Side-chain swaps in an antibody Fv against a DUF4224 domain-containing protein

Target, a DUF4224 domain-containing protein: MTQYLSRNELCELTGTPRRARQISWLTEQGWPFVVTVQGQIRVARAYHDKRLGISEHGTGRATRADVPLNLDAA

Starting Fv, numbered sequentially along each chain: VH: EVQLVESGGDLVKPGGSLKLSCAASRFTFSNFTMSWVRQTPDKRLEWVATIFNNGGTAYYPDSVKGRFTISRDNAKNTLYLQMSSLRSEDTAMYYCARGLYGALAYWGQGTSVTVSS VL: DVVMTQTPLSLPVSLGDQASISCRSSQSLLDDYGDNYLHWYLQKPGQSPKVLMYKASSRASGVSDRFSGSGSGTDFTLKISRVEAEDLGVYFCSQNQEMRYTFGAGTKLELK

Backbone model:
């Protein structure tokens, strides 16, 4: 897998296919992202997985995702 | 671990209606896209609906568009499928599934719907 | 809709055999980030489907390294290096371009 969310994954995360609304959602929810000179929205996969409690290599331990990531509480 | 439990499957007559529920637990339900997928008696899998995490946008194949409505209640951790104008070809096992990386990462046990005269 | 074609539909094997399952899509599944939106699922007898492979080649958590996925664009292959009894069941490929899932018809991996 690539290191950034794909177009479909951005739609799933933000709840919209519309780029301007995706940017607004990411900003409002405090997600780090950049927009390339070609207009691609880049959200790091590692950040996404950590914030949503996703584990690719768990050995039977559940990843807890009871509360969205709170960067200020860290 | 992620837990999805479907309910509400029944025997109904053609033209009838039925509402399925899926209870979600052991993950933050409001973070994830949810889908319904059905398995027909010939064992083929057919996607029937997807709803985004915020509940605002839903997608359907043409075979069910206008007859089925997916919805979610994030406060109750519950996904729904309202089915109307049911036909014999809607007979299937209906699965609730959680999306990840464009795939359906976790599936419930299913609830059976039979549409027969 | 994107049509997914699996071959073979039935694959009889002996335990310890290598097995190979093909999936072909009617359109390219390669996105502009270099990912192929092709996923593999296994449905064991009496169970629900479970994700096996993400995006053609990435094994899901807990999946044995005996499974490998390959291919790009329209042609994809799932390989099992040594079939074990727990691998028996029906394998499905799927795609989800434009938020519209379609599935292959399935390949039943079964004992000779």
């Amino acid at each position: 897998m690539t290191q950034y969310l794909s177009r479909n994954e951005l739609c799933e995360l933000t709840g919209t296919p519309r780029r301007a609304r995706q940017i607004s959602w990411l900003t409002e929810q405090g997600w780090p992202f950049v927009v390339t000179v070609q207009g691609q929205i880049r959200v790091a996969r590692a950040y996404h997985d950590k914030r949503l409690g996703i584990s690719e290599h768990g050995t039977g331990r559940a990843t807890r995702a009871d509360v969205p990531l709170n960067l200020d509480a860290a | 671990e992620v837990q999805l439990v479907e309910s509400g499957g029944d025997l109904v007559k053609p033209g009838g209606s039925l509402k399925l529920s899926c209870a979600a637990s052991r993950f933050t339900f409001s973070n994830f896209t949810m889908s319904w997928v059905r398995q027909t008696p010939d064992k083929r899998l057919e996607w029937v609906a997807t709803i985004f995490n915020n509940g605002g946008t839903a997608y359907y194949p043409d075979s069910v568009k206008g007859r089925f409505t997916i919805s979610r209640d994030n406060a109750k951790n519950t996904l729904y499928l309202q089915m109307s104008s049911l036909r014999s070809e809607d007979t299937a096992m209906y699965y609730c599934a959680r999306g990840l990386y464009g795939a359906l990462a976790y599936w419930g046990q299913g609830t059976s719907v039979t549409v027969s005269s | 809709d994107v049509v997914m074609t699996q071959t073979p539909l039935s694959l009889p094997v002996s335990l310890g055999d290598q097995a190979s399952i093909s999936c072909r899509s009617s359109q390219s599944l390669l996105d502009d980030y270099g990912d192929n939106y092709l996923h593999w699922y296994l449905q064991k007898p009496g169970q629900s489907p479970k994700v096996l492979m993400y995006k053609a080649s990435s094994r899901a958590s807990g999946v044995s390294d005996r499974f490998s996925g390959s291919g790009s664009g329209t042609d994809f292959t799932l390989k099992i290096s040594r079939v074990e009894a727990e691998d028996l069941g029906v394998y499905f490929c799927s795609q989800n371009q434009e938020m519209r899932y379609t599935f292959g018809a399935g390949t039943k991996l079964e004992l000779k």

All structures and outcomes here are a model's predictions, and none has been checked by experiment.

Round 1 makes light-chain p.Tyr37Glu in CDR-L1, for a large predicted gain. The tyrosine lies against target Ser6 and Asn8, whereas the glutamate hydrogen-bonds to Ser6, as light-chain Lys55 now does too. This polar patch seems to suit a carboxylate better than a ring. The variant becomes the template, the design that further swaps build on.

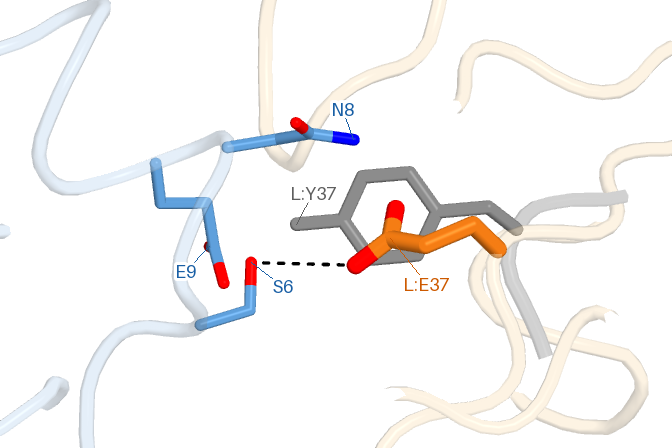
Light-chain p.Tyr37Glu with target Ser6, Asn8 and Glu9, the old side chain in gray, the new in orange and the target's residues in blue. Throughout, dashed lines are the polar contacts of just the one model drawn; some don't hold up in repeat predictions, and the text doesn't count them.

Round 2 tries light-chain p.Asn96His in CDR-L3 and ranks far lower. The backbone hydrogen bond to target Asn8 survives, but light-chain Lys55 loses its bond to target Ser6, and heavy-chain Tyr101 comes off target Glu9. The bulkier ring may unsettle the surrounding contacts. Asparagine stays.

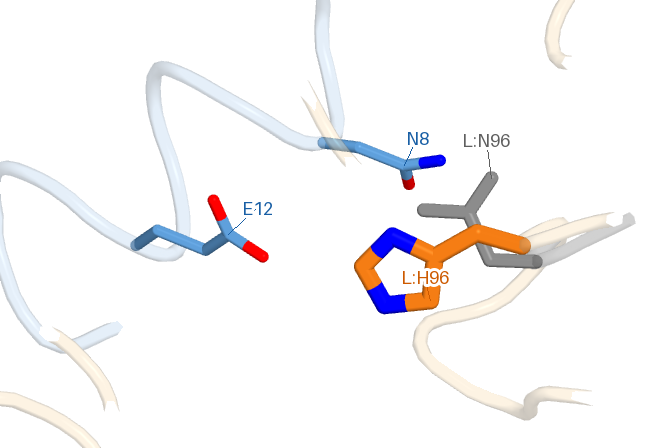
Light-chain p.Asn96His with target Asn8 and Glu12.

Round 3 combines light-chain p.Glu37Lys/p.Asn96Tyr, which is predicted to bind much more weakly. Tyr96 keeps the backbone bond and adds packing on target Asn8 and Glu12, plus a hydrogen bond to Glu12. Lys37, however, gives up the bond to target Ser6 and finds no lasting partner, while light-chain Asp32 and Tyr33 lose contacts with target Gln40 and Arg7, respectively. Either swap could be responsible, and neither is kept.

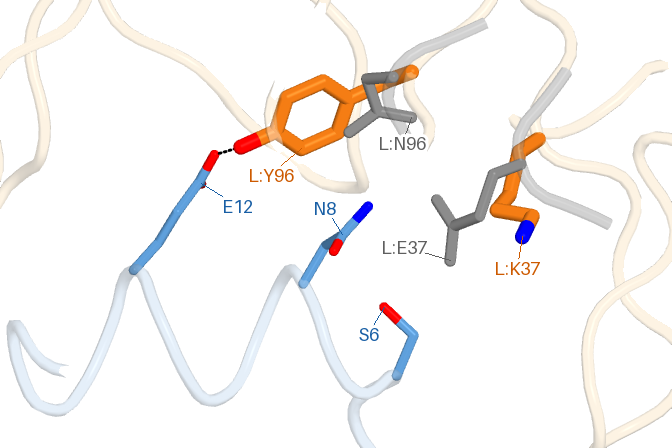
Light-chain p.Glu37Lys/p.Asn96Tyr with target Ser6, Asn8 and Glu12.

In round 4, light-chain p.Ala60Gly in CDR-L2 scores level with the template. Both residues only graze target Glu56, so the methyl group probably contributes little. A hydrogen bond appears between heavy-chain Asn54 and the backbone of target Gly15, without evident benefit. Alanine is retained.

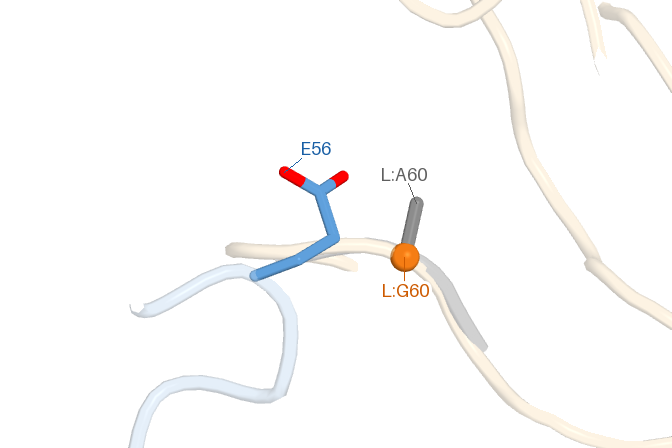
Light-chain p.Ala60Gly with target Glu56.

Round 5, light-chain p.Met99Thr in CDR-L3, leaves the ranking about where it is. Methionine rests on target Asn8, which the shorter threonine hardly reaches, and heavy-chain Phe52 slips off target Thr16. These contacts seem dispensable, but the swap is not adopted.

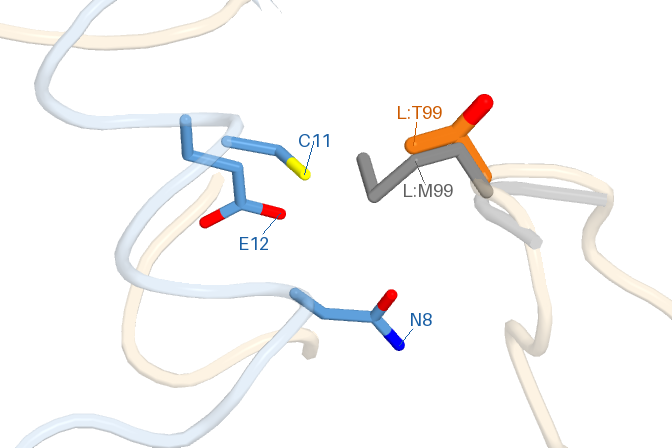
Light-chain p.Met99Thr with target Asn8, Cys11 and Glu12.

Round 6 brings heavy-chain p.Phe52Arg in CDR-H2, and a predicted loss. The phenylalanine covers target Cys11, Gly15 and Thr16. Arginine hydrogen-bonds to the Cys11 backbone but packs only against Gly15, and heavy-chain Asn53 loses its bond to the backbone of target Leu13. A flat ring likely fits this helix end better than a flexible, charged side chain, so Phe52 remains.

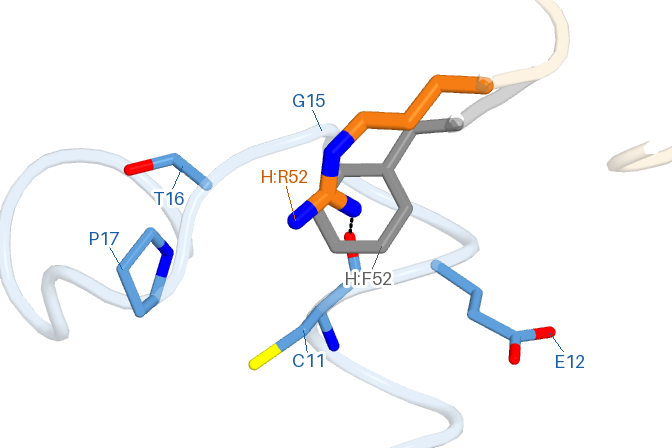
Heavy-chain p.Phe52Arg with target Cys11, Glu12, Gly15, Thr16 and Pro17.

Round 7 introduces heavy-chain p.Tyr106Ser in CDR-H3, which is predicted to bind more tightly. Neither residue makes sustained contact with the target, so the contacts leave the gain unexplained. Ser106 joins Glu37 in the template.

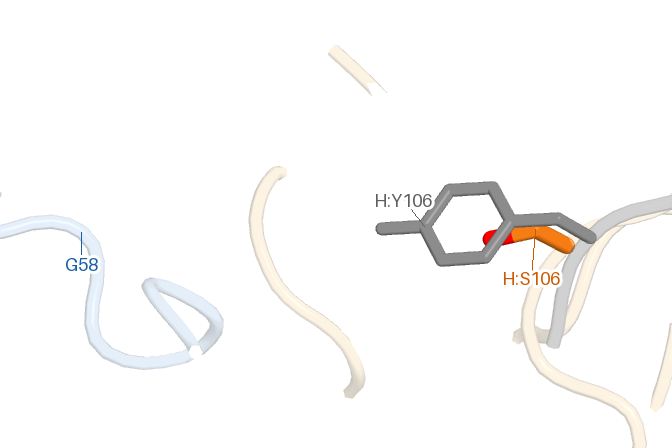
Heavy-chain p.Tyr106Ser with target Gly58.

Round 8 reverses the first swap with light-chain p.Glu37Tyr and scores below the template. The hydrogen bond to target Ser6 gives way to ring packing on Ser6 and Asn8, and light-chain Lys55 sits near the like charge of target Arg45. In agreement with round 1, this suggests that glutamate helps through its hydrogen bond, and perhaps by offsetting nearby positive charge. Glu37 is kept.

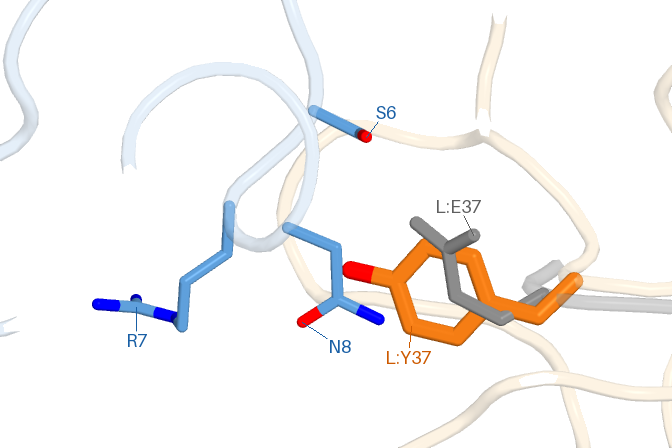
Light-chain p.Glu37Tyr with target Ser6, Arg7 and Asn8.

With light-chain p.Tyr101Arg in CDR-L3, round 9 ranks about the same. The tyrosine only brushes target Glu12, and arginine forms no stable contact, let alone a salt bridge. Elsewhere, light-chain Glu37 gains a hydrogen bond to target Asn8, while heavy-chain Asn53 loses one to the Glu12 backbone. The template is unchanged.

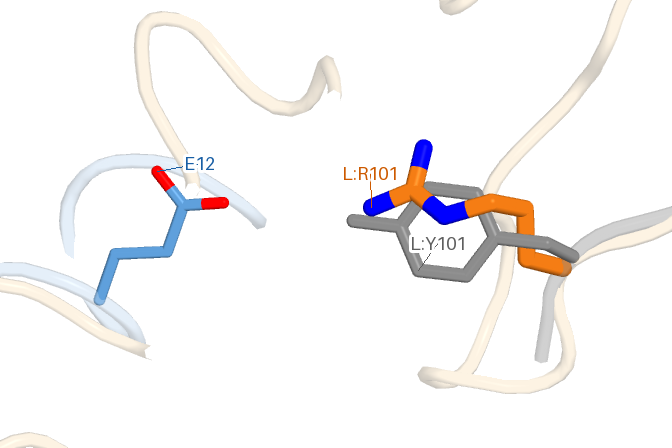
Light-chain p.Tyr101Arg with target Glu12.

Round 10 tests light-chain p.Asp32Asn in CDR-L1, and the calculation shows no real preference. Removing the charge costs the salt bridge with target Arg7, while the residue's backbone still hydrogen-bonds to target Gln40. The salt bridge apparently adds little, as is common for ion pairs exposed to water. Aspartate stays in place.

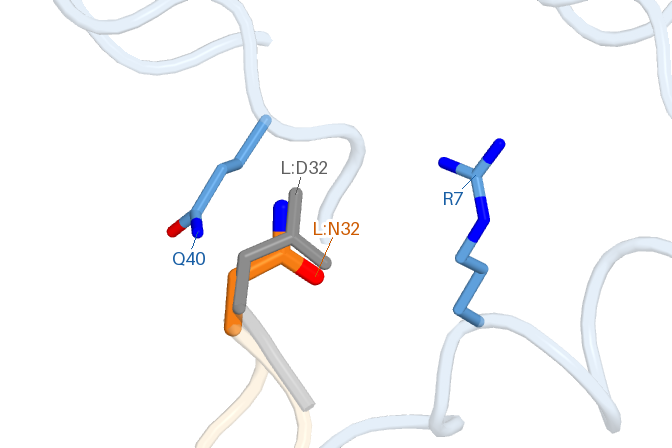
Light-chain p.Asp32Asn with target Arg7 and Gln40.

Round 11 pairs heavy-chain p.Leu100Asn/p.Tyr101Arg in CDR-H3 and is strongly disfavored by the calculation. Leucine packs on target Ile54 and Glu56, asparagine on Ile54 alone. The tyrosine lies against target Met1, Glu9, Arg45 and Asp49, hydrogen-bonding to Asp49. Arginine makes salt bridges with Asp49 and Glu56, but drops the Glu9 packing and brings its charge close to Arg45. Lost nonpolar packing and repulsion may outweigh the new ion pairs, though the two swaps cannot be separated. Both are discarded.

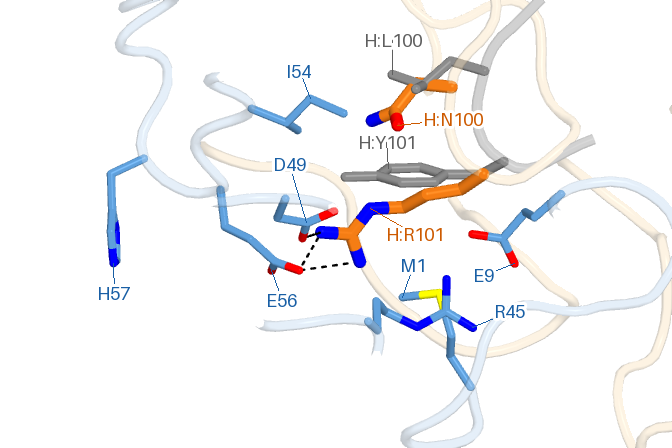
Heavy-chain p.Leu100Asn/p.Tyr101Arg with target Met1, Glu9, Arg45, Asp49, Ile54, Glu56 and His57.

Round 12 makes heavy-chain p.Leu100Tyr alone, for a large predicted loss. The tyrosine keeps contact with target Ile54, trades Glu56 for Met1 and hydrogen-bonds to Asp49, but the binding pose shifts. Heavy-chain Phe52, Asn53 and Tyr101 lose contacts with target Thr16, Glu12 and Glu9, respectively. The ring is probably too large for the original arrangement, and Leu100 stays.

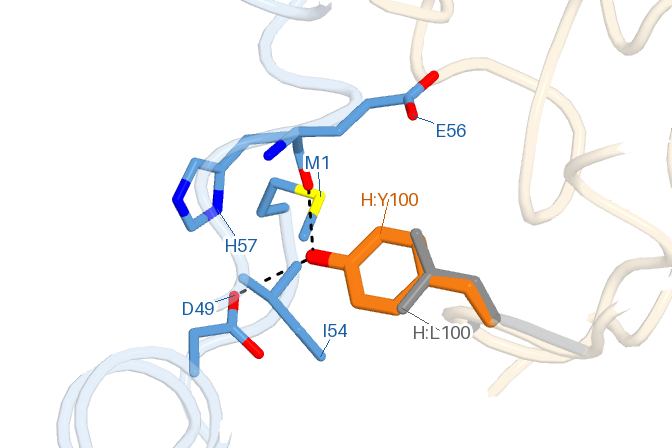
Heavy-chain p.Leu100Tyr with target Met1, Asp49, Ile54, Glu56 and His57, the old binder laid onto the new pose.

Round 13 joins heavy-chain p.Gly99Ser in CDR-H3 with light-chain p.Ala56Val in CDR-L2, and the pair ranks higher. Where glycine has no steady contact, serine hydrogen-bonds to target Glu12. Light-chain position 56 stays clear of the target, though framework Tyr54 on that chain now meets target Met1. Some contacts with target Ser6, Arg7 and Glu9 disappear. A small hydroxyl is a natural partner for a carboxylate, but neither swap is tested alone, so the credit goes to the pair. Both enter the template.

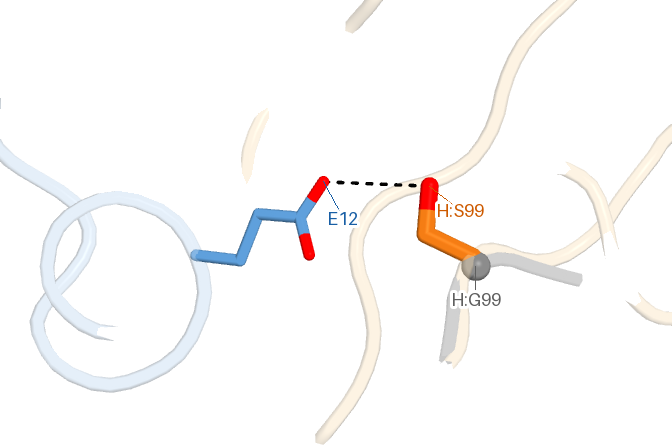
Heavy-chain p.Gly99Ser with target Glu12.

In round 14, light-chain p.Tyr33Trp/p.Ser61His scores on a par with the template. In CDR-L1, Tyr33 packs on target Arg7, Leu10 and Gln40 and hydrogen-bonds to the Ile41 backbone. Tryptophan loses that bond but extends the packing to Ser6 and Ile41. In CDR-L2, Ser61 skims target Glu56, whereas histidine leans on target His57. Added packing may simply balance the lost bond, and neither swap is carried forward.

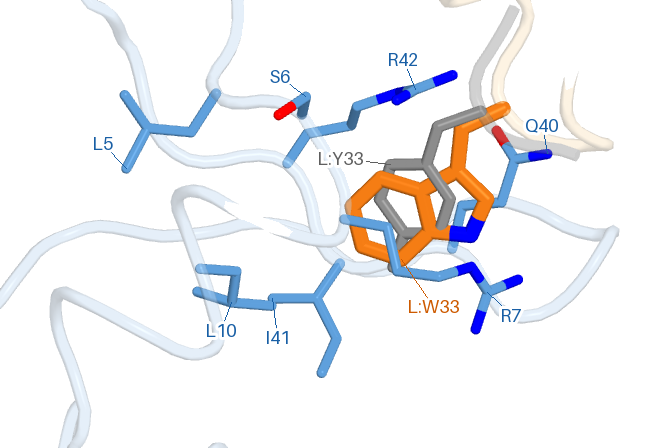
Light-chain p.Tyr33Trp with target Leu5, Ser6, Arg7, Leu10, Gln40, Ile41 and Arg42.

Round 15 changes CDR-H2 with heavy-chain p.Phe52Gln/p.Asn53Tyr and is predicted to bind far more weakly. Phenylalanine spans target Cys11, Glu12, Gly15 and Thr16, of which glutamine keeps only Gly15. Asn53 hydrogen-bonds to the backbone of target Glu12 and Leu13, while tyrosine instead packs and hydrogen-bonds with target Trp25. Losing the grip on the helix end plausibly explains the drop, though neither swap is isolated. The template stands.

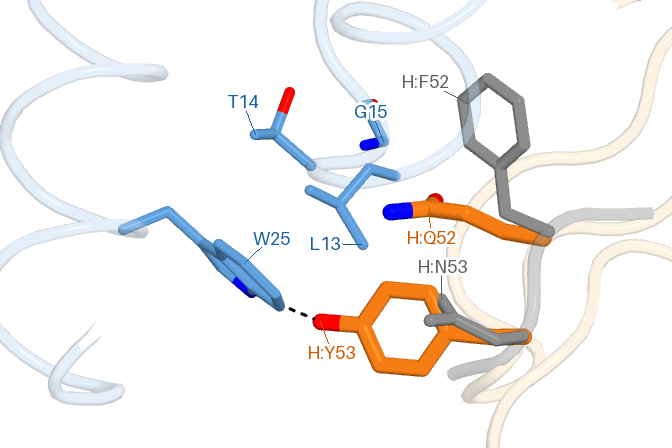
Heavy-chain p.Phe52Gln/p.Asn53Tyr with target Leu13, Thr14, Gly15 and Trp25, the old binder laid onto the new pose.

The best design overall comes from round 13 and carries light-chain p.Tyr37Glu/p.Ala56Val and heavy-chain p.Gly99Ser/p.Tyr106Ser. It ranks far above the start, and its interface is predicted with confidence.

Final Fv: VH: EVQLVESGGDLVKPGGSLKLSCAASRFTFSNFTMSWVRQTPDKRLEWVATIFNNGGTAYYPDSVKGRFTISRDNAKNTLYLQMSSLRSEDTAMYYCARSLYGALASWGQGTSVTVSS VL: DVVMTQTPLSLPVSLGDQASISCRSSQSLLDDYGDNELHWYLQKPGQSPKVLMYKVSSRASGVSDRFSGSGSGTDFTLKISRVEAEDLGVYFCSQNQEMRYTFGAGTKLELK

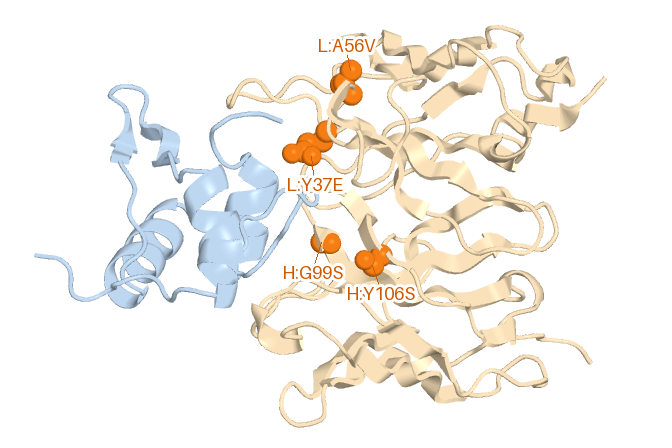
The final complex, with the target in pale blue, the binder in pale orange and side chains that differ from the start as orange spheres.

Around target Ser6, Asn8 and Glu9, the predictions favor a polar network, with glutamate at light-chain 37, Lys55 pairing with Glu9 and a compact asparagine at light-chain 96. Over target Cys11 to Thr16, they favor an aromatic ring at heavy-chain 52 beside the backbone-binding Asn53. On target Ile54 and Asp49, the preferred combination is a medium-sized nonpolar residue at heavy-chain 100 and tyrosine at 101. Heavy-chain Ser99, which reaches target Glu12, is favored together with light-chain Val56, and heavy-chain Ser106 is favored for reasons the contacts do not show.

The calculation tolerates the swaps tried at light-chain 32, 60, 99 and 101, and the pair at 33 and 61. It argues against rings at light-chain 37 and 96 or heavy-chain 100, against polar replacements for heavy-chain Phe52, and against trading established packing for extra salt bridges.